The target is a coil-containing protein from an unclassified Caudoviricetes virus.

Target sequence: MNNPIYDLDELSITWQRIVSCSKGELSNALYKGVTDKLSSNMVKYLEGYEYDIDELSKSYQRIASVSGSDHKLSKLLLSKISEQL

Starting antibody Fv, numbered sequentially along each chain: VH: QVQLVQSGAEVKKPGASVKVSCKASGYTFKKDFMHWVRQAPGQGLEWMGETVTILSLTTYNEKFKGKATMTRDTSTSTAYMELSSLRSEDTAVYYCTIEPLFSDDENYWGQGTLVTVSS VL: DIVMTQTPLSLSVTPGQPASISCRSSQSLLDSDGYSLLEWYLQKPGQSPKLLIYKGFLRASGVPDRFSGSGSGTDFTLKISRVEAEDVGVYYCFQKFGSTKTFGQGTKLEIK

Backbone model:
């Protein structure tokens, strides 16, 4: 697997934009399809690659700012941060 | 056994500031969410914000941005919430509460601190 | 902000009888893992709130089984199968889905 496609920053920025922008503008099915695919990719990258704590923290802040601290992705990012501390 | 003990009741004049403390015993603020919740007399509960302790990162309810400041001192296991520019509508009981980061089935609450703002 | 609407706002119940409290959110609280990020709290007179139900239907540690939560997404119900004197207080639903967390208005339960 090539490393150039594991940019957690880009995935978390994209998540933040989609969730912020799509309130009331996308059908529920389309919104769910896009967010499920982004979520799946973030899980895949977090399981397959190493990220430093600053990258993980920035990603957490982006996810939590629009989806809350209790969201599955927010909790996964906190879990990864906790493992390094 | 976890206990959260808050500072005593305060009476303040409009325009003043107040700093409420919340001290944990039997617990160290390491891997948890610390929340602050207020309750005006005879009214419901209102979430003010939370701090995720491993990042020292606070998220405020927009209503309280610029009004409330949440800090902590890990060496004394004490969290603080400061309210500035107090008005009479800030009269309330203020609660601190701790939620473990990866456990959803319990949380711990302080006893509450009454802040009264009157001329 | 997600608005949480409780009904009724006040409830008077004969001891031993069931009680039911409804909570509706302005948007779905369903997380991607199939749980709703919805909690129920009881605040007894003169006390701090205490967690009763988390994730929509799971009972918190030490909570009697006469308390049950149901519903998903936007519509939630707290049921007490047989109300006891110590159940008096104000019940709150609380959403943890958004970046700003919000309580419902509260439902006061009294014994008649």
């Amino acid at each position: 697997m090539n490393n150039p496609i594991y940019d957690l920053d880009e995935l978390s920025i994209t998540w933040q934009r989609i969730v912020s922008c799509s309130k009331g503008e996308l059908s529920n099915a389309l919104y769910k399809g896009v967010t499920d695919k982004l979520s799946s990719n973030m899980v895949k990258y977090l399981e397959g690659y190493e990220y430093d704590i600053d990258e993980l923290s920035k990603s957490y802040q982006r996810i939590a700012s629009v989806s809350g601290s209790d969201h599955k992705l927010s909790k996964l990012l906190l879990s990864k941060i906790s493992e390094q501390l | 056994q976890v206990q959260l003990v808050q500072s005593g009741a305060e009476v303040k004049k409009p325009g003043a500031s107040v700093k409420v403390s919340c001290k944990a015993s039997g617990y160290t603020f390491k891997k948890d969410f610390m929340h602050w919740v207020r309750q005006a007399p005879g009214q419901g509960l209102e979430w003010m914000g939370e701090t995720v302790t491993i990042l020292s990162l606070t998220t405020y309810n927009e209503k309280f941005k610029g009004k409330a400041t949440m800090t902590r001192d890990t060496s004394t296991s004490t969290a603080y919430m400061e309210l500035s520019s107090l008005r009479s509508e800030d009269t309330a009981v203020y609660y601190c509460t701790i939620e473990p980061l990866f456990s959803d089935d319990e949380n711990y609450w302080g006893q509450g601190t009454l802040v009264t703002v009157s001329s | 902000d997600i608005v949480m609407t409780q009904t009724p706002l006040s409830l008077s119940v004969t001891p031993g009888q069931p009680a039911s409290i409804s909570c509706r959110s302005s948007q779905s609280l369903l997380d991607s893992d199939g749980y709703s990020l919805l909690e129920w709290y009881l605040q007894k007179p003169g006390q701090s709130p205490k967690l009763l139900i988390y994730k929509g239907f799971l009972r918190a540690s030490g909570v009697p089984d006469r308390f049950s939560g149901s519903g998903s997404g936007t519509d939630f119900t707290l049921k007490i199968s047989r109300v006891e004197a110590e159940d008096v207080g104000v019940y709150y639903c609380f959403q943890k889905f958004g970046s700003t967390k919000t309580f419902g208005q509260g439902t006061k339960l009294e014994i008649k």

All structures and effects described here come from a structure prediction model, and no binding was measured.

## Design 1: VL 99

Changing VL serine 99 to proline increases predicted affinity. In CDR-L3, the serine only grazes target Ala64, Ser65 and Gly68, where a helix runs into a loop. Proline packs against target Ser65 and Val66. Its compact ring probably fits this helix end and may also steady the CDR. This design becomes the baseline.

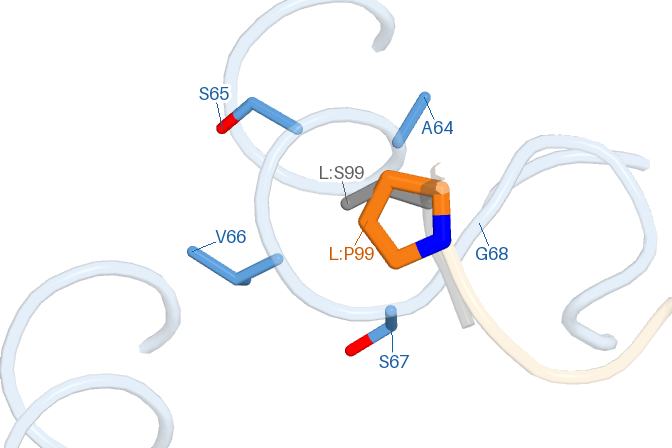
VL serine 99 to proline beside target Ala64 to Gly68, with the old side chain gray, the new one orange and the target's residues blue. Dashes in these pictures mark polar contacts in a single prediction; the text follows the consensus of the predictions, so the two can differ.

## Design 2: VH 31

With VH lysine 31 changed to glycine, predicted binding is much weaker. The CDR-H1 lysine hydrogen bonds to target Ser82, whereas glycine merely brushes target Leu78. Packing shifts nearby, and VH Leu101 loses its backbone hydrogen bond to target Lys75. Removing the side chain and loosening the backbone may both contribute. The lysine stays.

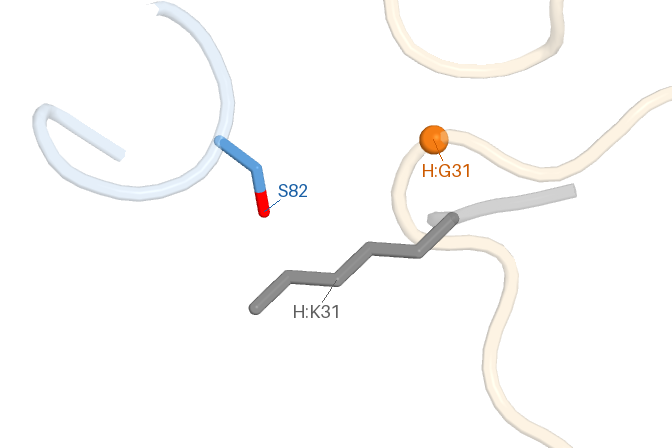
VH lysine 31 to glycine, with target Ser82.

## Design 3: VH 52 and VL 99

This design combines VH valine 52 to proline with VL proline 99 to valine, and ranks lower than the baseline. Both positions keep their partners: target Tyr60 and Leu78 for VH 52, and target Ser65 and Val66 for VL 99. Elsewhere some packing is gained, but VH Phe102 leaves target Leu78 and VL Leu37 leaves target Asp70. Moving prolines may reshape the loops, though neither substitution can be singled out. Both are dropped.

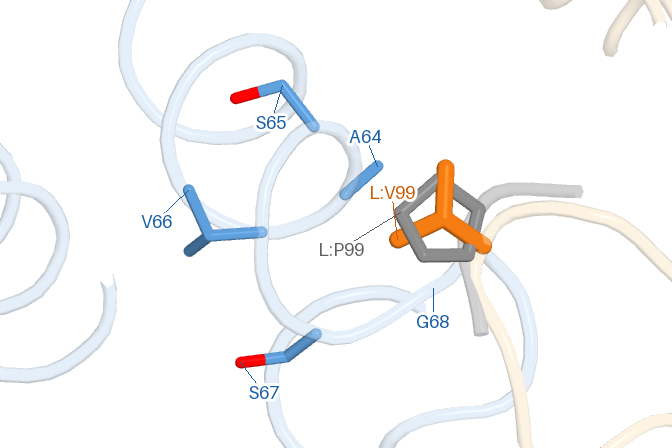
VL proline 99 to valine, with target Ala64 to Gly68.

## Design 4: VH 101 and VL 98

Together, VH leucine 101 to isoleucine and VL glycine 98 to alanine are predicted to boost binding. In CDR-H3, isoleucine keeps leucine's backbone hydrogen bond to target Lys75 and its packing on target Leu78. Alanine, like glycine, only skims target Gly68. The contacts do not explain the gain, although both substitutions could restrict loop motion. Both enter the baseline.

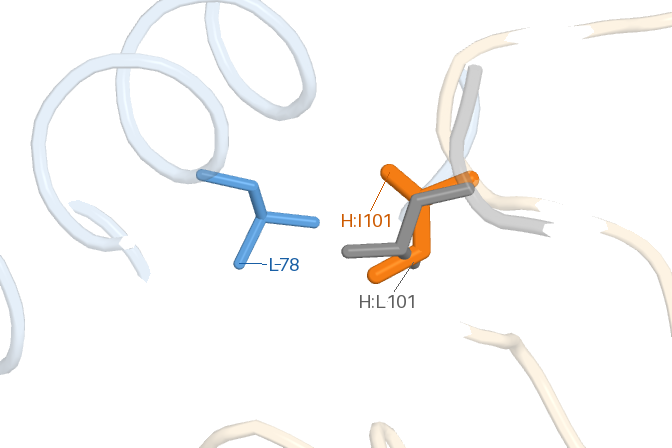
VH leucine 101 to isoleucine, with target Leu78.

## Design 5: VH 34 and 103, VL 36 and 98

The substitutions are VH methionine 34 to valine, VH serine 103 to lysine, VL serine 36 to asparagine and VL alanine 98 to serine. Predicted affinity increases. Of these positions, only VL 98 has even a slight contact, with target Gly68, both before and after.

The effect therefore looks indirect. VH Ile54 gains packing on target Leu85, VH Leu55 on target Ser57, and VH Ile101 on target Lys75, which VH Phe33 no longer packs against. VH Glu50 also stops sitting close to the like-charged target Asp70. No single substitution can take the credit, and all four carry forward as the new baseline.

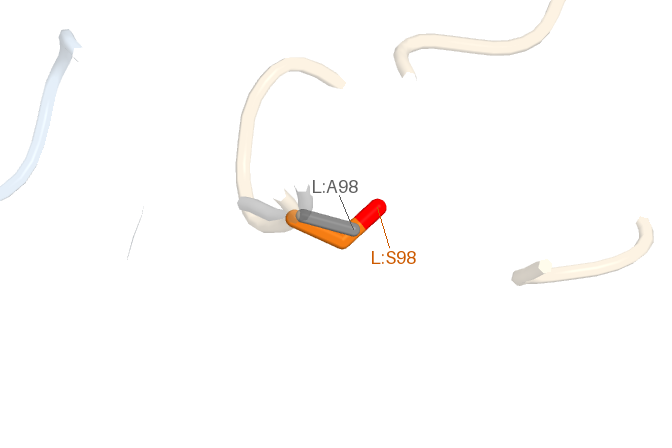
VL alanine 98 to serine, with no target residue near enough to be drawn.

## Design 6: VH 54

Predicted binding is weaker when VH isoleucine 54 becomes alanine. From CDR-H2, isoleucine covers a hydrophobic patch formed by target Leu78, Ile81 and Leu85. Alanine only just reaches target Leu85, and VH Val52 loses target Leu78 as well. A methyl group seems too small for this patch, and the isoleucine is retained.

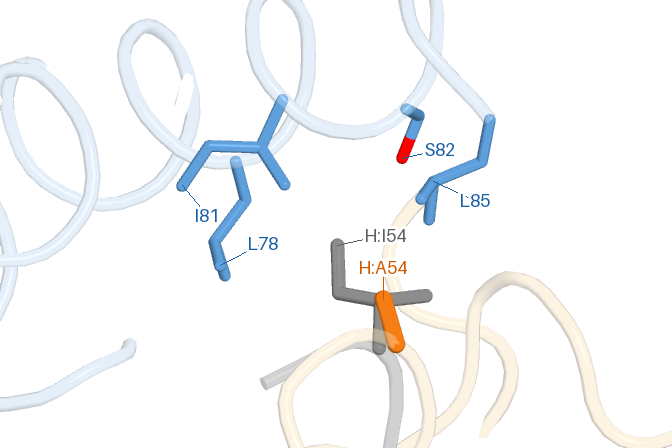
VH isoleucine 54 to alanine, with target Leu78, Ile81, Ser82 and Leu85.

## Design 7: VH 33 and 101, VL 33 and 97

Combining VH phenylalanine 33 to arginine, VH isoleucine 101 to threonine, VL aspartate 33 to glutamate and VL phenylalanine 97 to tryptophan decreases predicted affinity. Arginine trades packing on target Ser69 and Leu78 for hydrogen bonds to that serine and a salt bridge to target Asp70, but lies near the positive target Lys75. Threonine gives up isoleucine's backbone hydrogen bond and packing, only grazing target Lys75 and Leu78.

In VL, glutamate firms up a slight contact with target Lys72, while position 97 stays marginal. VH Ile54 also loses target Leu78, so lost hydrophobic cover plausibly outweighs the new polar contacts. None of the four is kept.

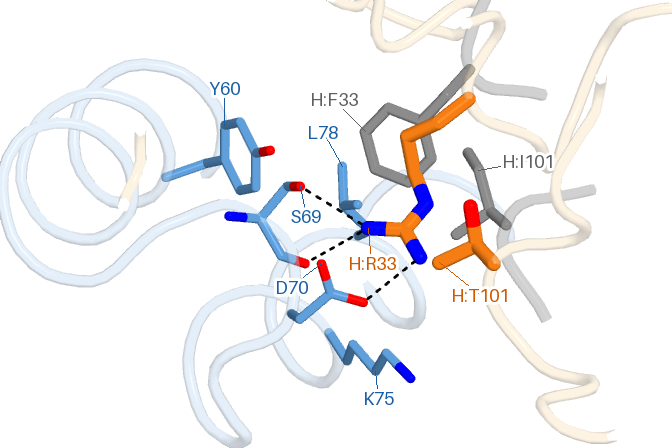
VH phenylalanine 33 to arginine and VH isoleucine 101 to threonine, with target Tyr60, Ser69, Asp70, Lys75 and Leu78.

## Design 8: VH 55 and VL 99

Pairing VH leucine 55 to methionine with VL proline 99 to alanine gives a design that ranks lower. Methionine preserves leucine's packing on target Ser57, Tyr60 and Ile81. Proline in the current baseline packs along target Ser65 to Gly68, a stretch that alanine touches only lightly. That loss is the likelier cause, though the pair is not separated. The baseline stands.

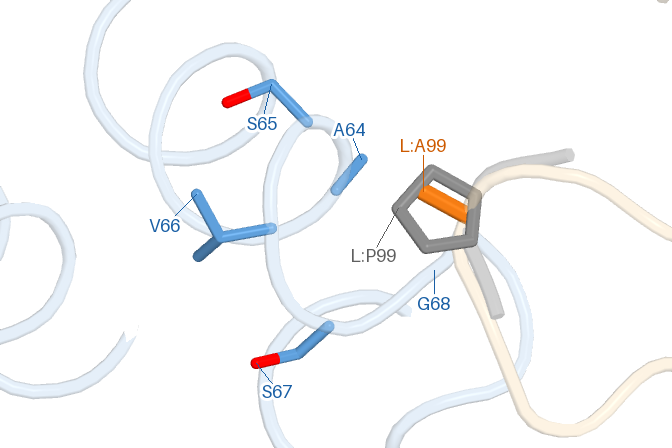
VL proline 99 to alanine, with target Ala64 to Gly68.

## Design 9: VH 55

Changing VH leucine 55 to isoleucine leaves predicted affinity about the same. Either side chain packs on target Ser57, Tyr60 and Ile81, suggesting that this site tolerates different branching at the same size and hydrophobicity. Leucine remains in the baseline.

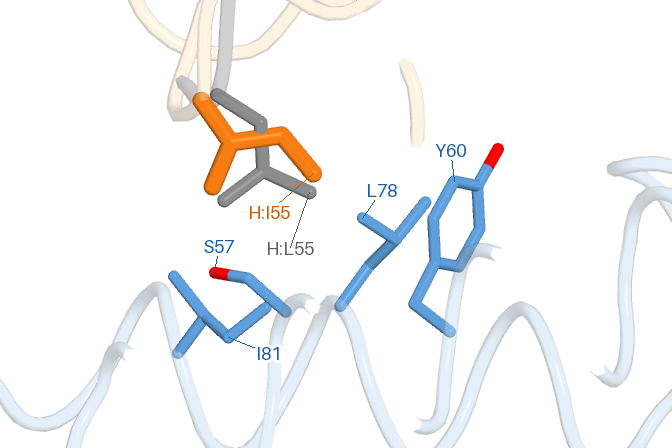
VH leucine 55 to isoleucine, with target Ser57, Tyr60, Leu78 and Ile81.

## Design 10: VH 52 and 54

VH valine 52 to methionine and VH isoleucine 54 to tyrosine are jointly predicted to diminish binding greatly. Methionine keeps valine's contacts with target Tyr60 and Leu78. Tyrosine holds on to target Leu85 but exchanges target Leu78 and Ile81 for Ser82, while VH Leu55 loses target Ser57 and Tyr60. The added bulk may push CDR-H2 off its hydrophobic seat. Neither substitution is adopted.

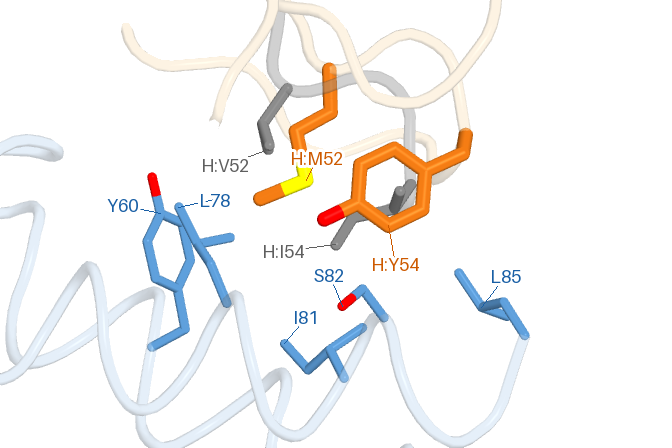
VH isoleucine 54 to tyrosine and VH valine 52 to methionine, with target Tyr60, Leu78, Ile81, Ser82 and Leu85.

## Design 11: VL 99

With VL proline 99 changed to tryptophan, predicted affinity decreases sharply. Tryptophan packs on target Ala64 and Ser65, abandoning proline's contacts with target Val66, Ser67 and Gly68. The large indole probably cannot follow the turn out of the helix, and proline's backbone restraint is gone too. Proline stays.

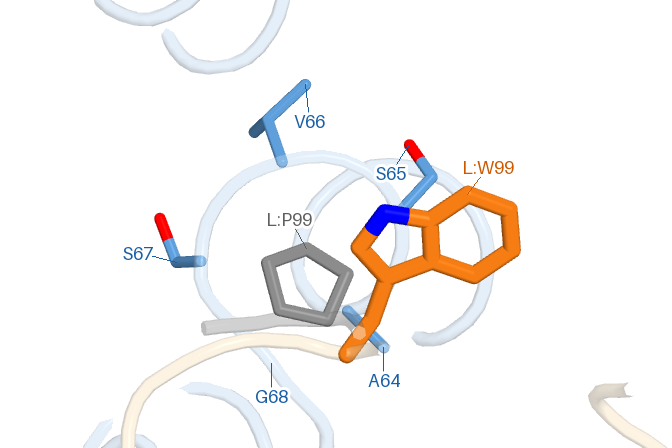
VL proline 99 to tryptophan, with target Ala64 to Gly68.

## Design 12: VH 52

The design carrying VH valine 52 to isoleucine ranks lower. Valine packs on both target Tyr60 and Leu78, but isoleucine keeps only the tyrosine, and VH Leu55 loses target Ser57. The space appears tight enough that an extra methylene disturbs the fit. Valine is kept.

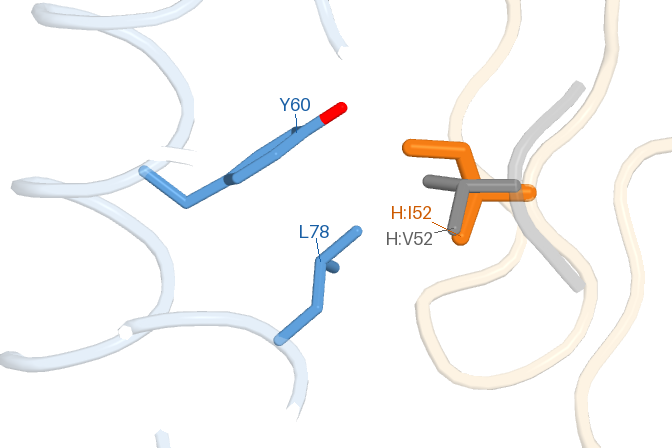
VH valine 52 to isoleucine, with target Tyr60 and Leu78.

## Design 13: VH 55 and VL 32

When VH leucine 55 to serine accompanies VL serine 32 to arginine, predicted binding is far weaker. The model cannot place the antibody reliably, so the new contacts are unknown. Serine removes the hydrophobic side chain that lay on target Ser57, Tyr60 and Ile81. Arginine adds positive charge at a CDR-L1 position that grazed target Lys72. Either could be responsible, and both are discarded.

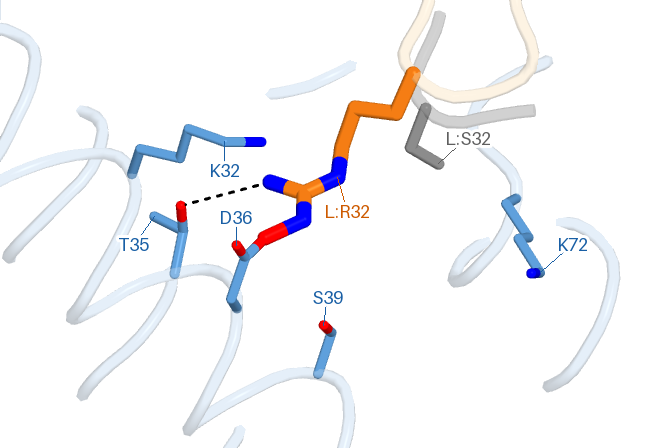
VL serine 32 to arginine, with target Lys32, Thr35, Asp36, Ser39 and Lys72.

## Design 14: VH 101

Changing VH isoleucine 101 to glutamate is predicted to diminish binding. Isoleucine packs on target Lys75 and Leu78 and makes a backbone hydrogen bond to that lysine. Glutamate forms no lasting contact, despite its complementary charge. VH Phe102 takes over the hydrogen bond, but VH Asp104 ends up near the like-charged target Asp70, and packing is lost in CDR-H1 and CDR-H2. The position seems to need a nonpolar side chain, and isoleucine remains.

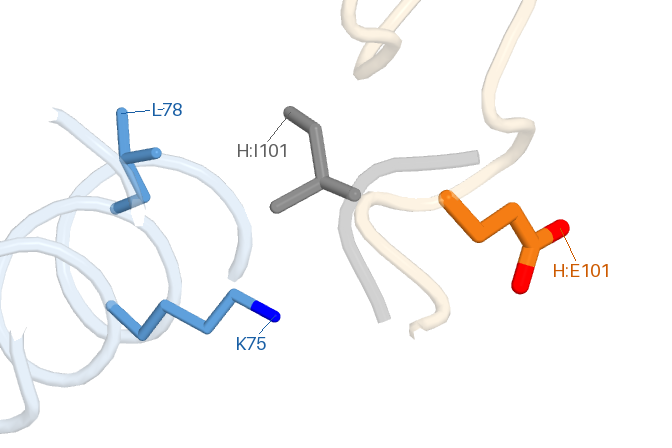
VH isoleucine 101 to glutamate, with target Lys75 and Leu78.

## Design 15: VL 33 and 99

Predicted affinity decreases with VL aspartate 33 to glutamine and VL proline 99 to histidine. Glutamine packs on target Lys72, which aspartate only brushed, but lacks the opposite charge. Histidine retains just target Ser65 from proline's footprint. VL Leu37 also loses target Asp70, and VH Ile54 loses target Leu85. The result fits the earlier proline replacements, though glutamine may contribute. The baseline is unchanged.

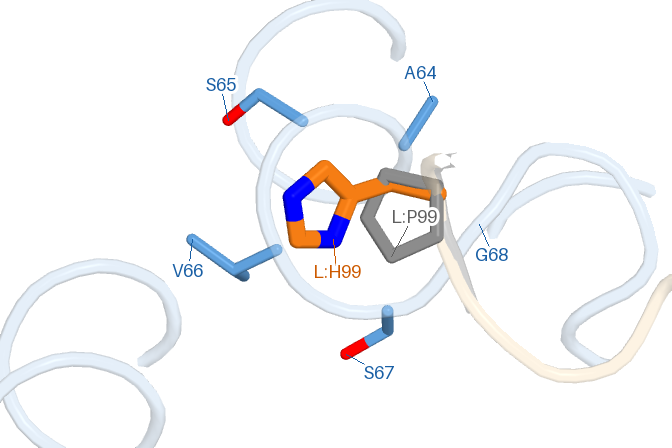
VL proline 99 to histidine, with target Ala64 to Gly68.

## Design 16: VH 50

Shortening VH glutamate 50 to aspartate makes predicted binding weaker. Glutamate hydrogen bonds to Ser69 in the target loop, while aspartate makes no stable contact. The salt bridge from VL Lys101 to target Asp70 also disappears. Since the charge is the same, reach is probably what matters. Glutamate stays.

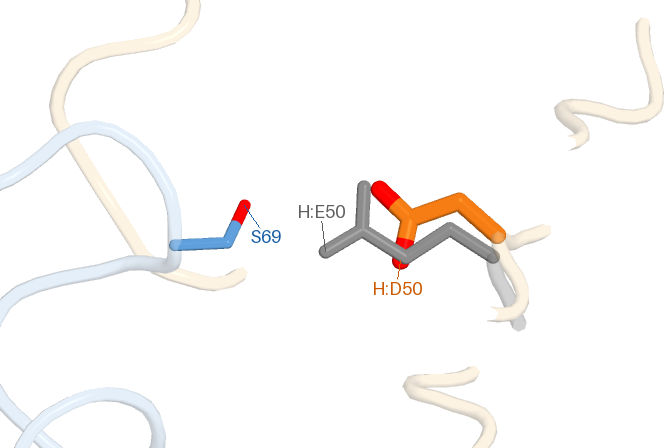
VH glutamate 50 to aspartate, with target Ser69.

## Design 17: VH 104

With VH aspartate 104 changed to glutamate, the design ranks about level with the baseline. Aspartate forms a salt bridge with target Lys75, and glutamate has no consistent partner. That bridge apparently adds little, perhaps because water competes for it. Aspartate is retained.

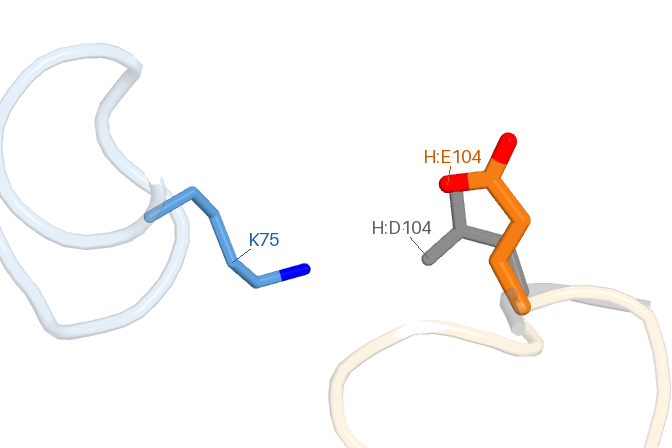
VH aspartate 104 to glutamate, with target Lys75.

## Design 18: VH 50, 52 and 102, VL 37

This design carries VH glutamate 50 to glycine, VH valine 52 to isoleucine, VH phenylalanine 102 to glutamine and VL leucine 37 to methionine. It ranks far lower, and its binding mode is too uncertain to read. Glycine removes the side chain that hydrogen bonded to target Ser69, and glutamine replaces the ring that packed on target Leu78 and Ser79. Isoleucine at VH 52 is already unfavorable alone, and methionine alters the residue that lay against target Asp70. Several losses may add up, and none of the substitutions is kept.

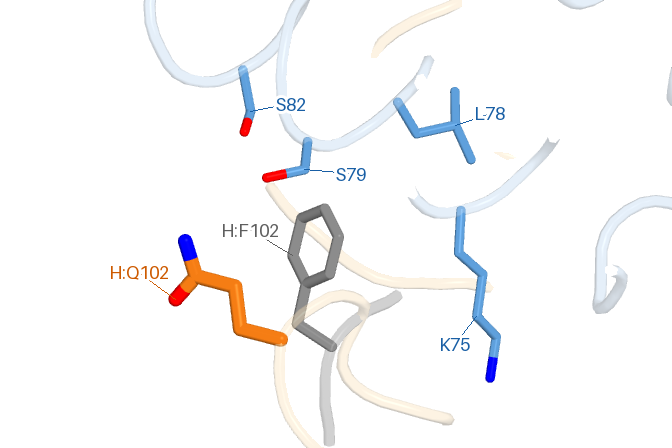
VH phenylalanine 102 to glutamine, with target Lys75, Leu78, Ser79 and Ser82.

## Overall result

Design 5 is the best overall. It differs from the start by VH Val34, Ile101 and Lys103 and VL Asn36, Ser98 and Pro99. Its predicted binding is much stronger than that of the starting antibody, and the modelled interface is moderately confident.

Final sequence: VH: QVQLVQSGAEVKKPGASVKVSCKASGYTFKKDFVHWVRQAPGQGLEWMGETVTILSLTTYNEKFKGKATMTRDTSTSTAYMELSSLRSEDTAVYYCTIEPIFKDDENYWGQGTLVTVSS VL: DIVMTQTPLSLSVTPGQPASISCRSSQSLLDSDGYNLLEWYLQKPGQSPKLLIYKGFLRASGVPDRFSGSGSGTDFTLKISRVEAEDVGVYYCFQKFSPTKTFGQGTKLEIK

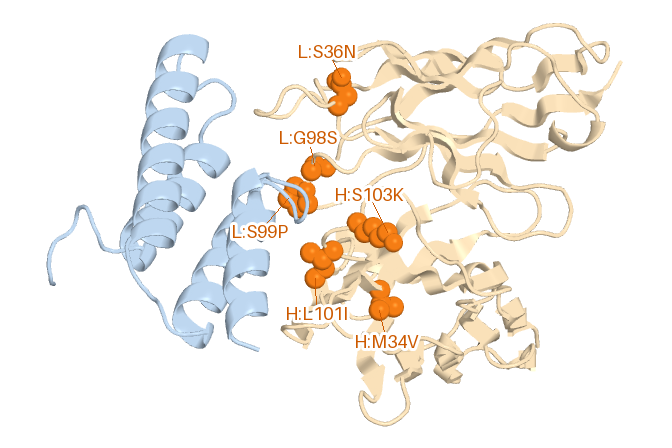
The final complex, with the target pale blue, the binder pale orange and the side chains that differ from the start as orange spheres.

## What the predictions favor

The predictions favor closely fitted hydrophobic cover of target Tyr60, Leu78, Ile81 and Leu85. That means valine at VH 52, isoleucine at VH 54, leucine or isoleucine at VH 55, and an aliphatic residue such as isoleucine at VH 101. VH Phe33, Leu57 and Phe102 complete this surface, though none is varied alone.

At the target's helix end, Ser65 to Gly68, proline is preferred at VL 99, and every design that replaces it ranks lower. The adjoining target loop takes polar partners: VH Glu50 reaches Ser69, while VL Lys96 and Lys101, both left unvaried, pair with Asp70. Lysine at VH 31, against target Ser82, is strongly preferred to glycine. The salt bridge from VH 104 to target Lys75 looks dispensable.

The predictions argue against extra bulk at VH 52 or VL 99, shortened side chains at VH 31, 50 or 54, and trading packing on target Leu78 for charge.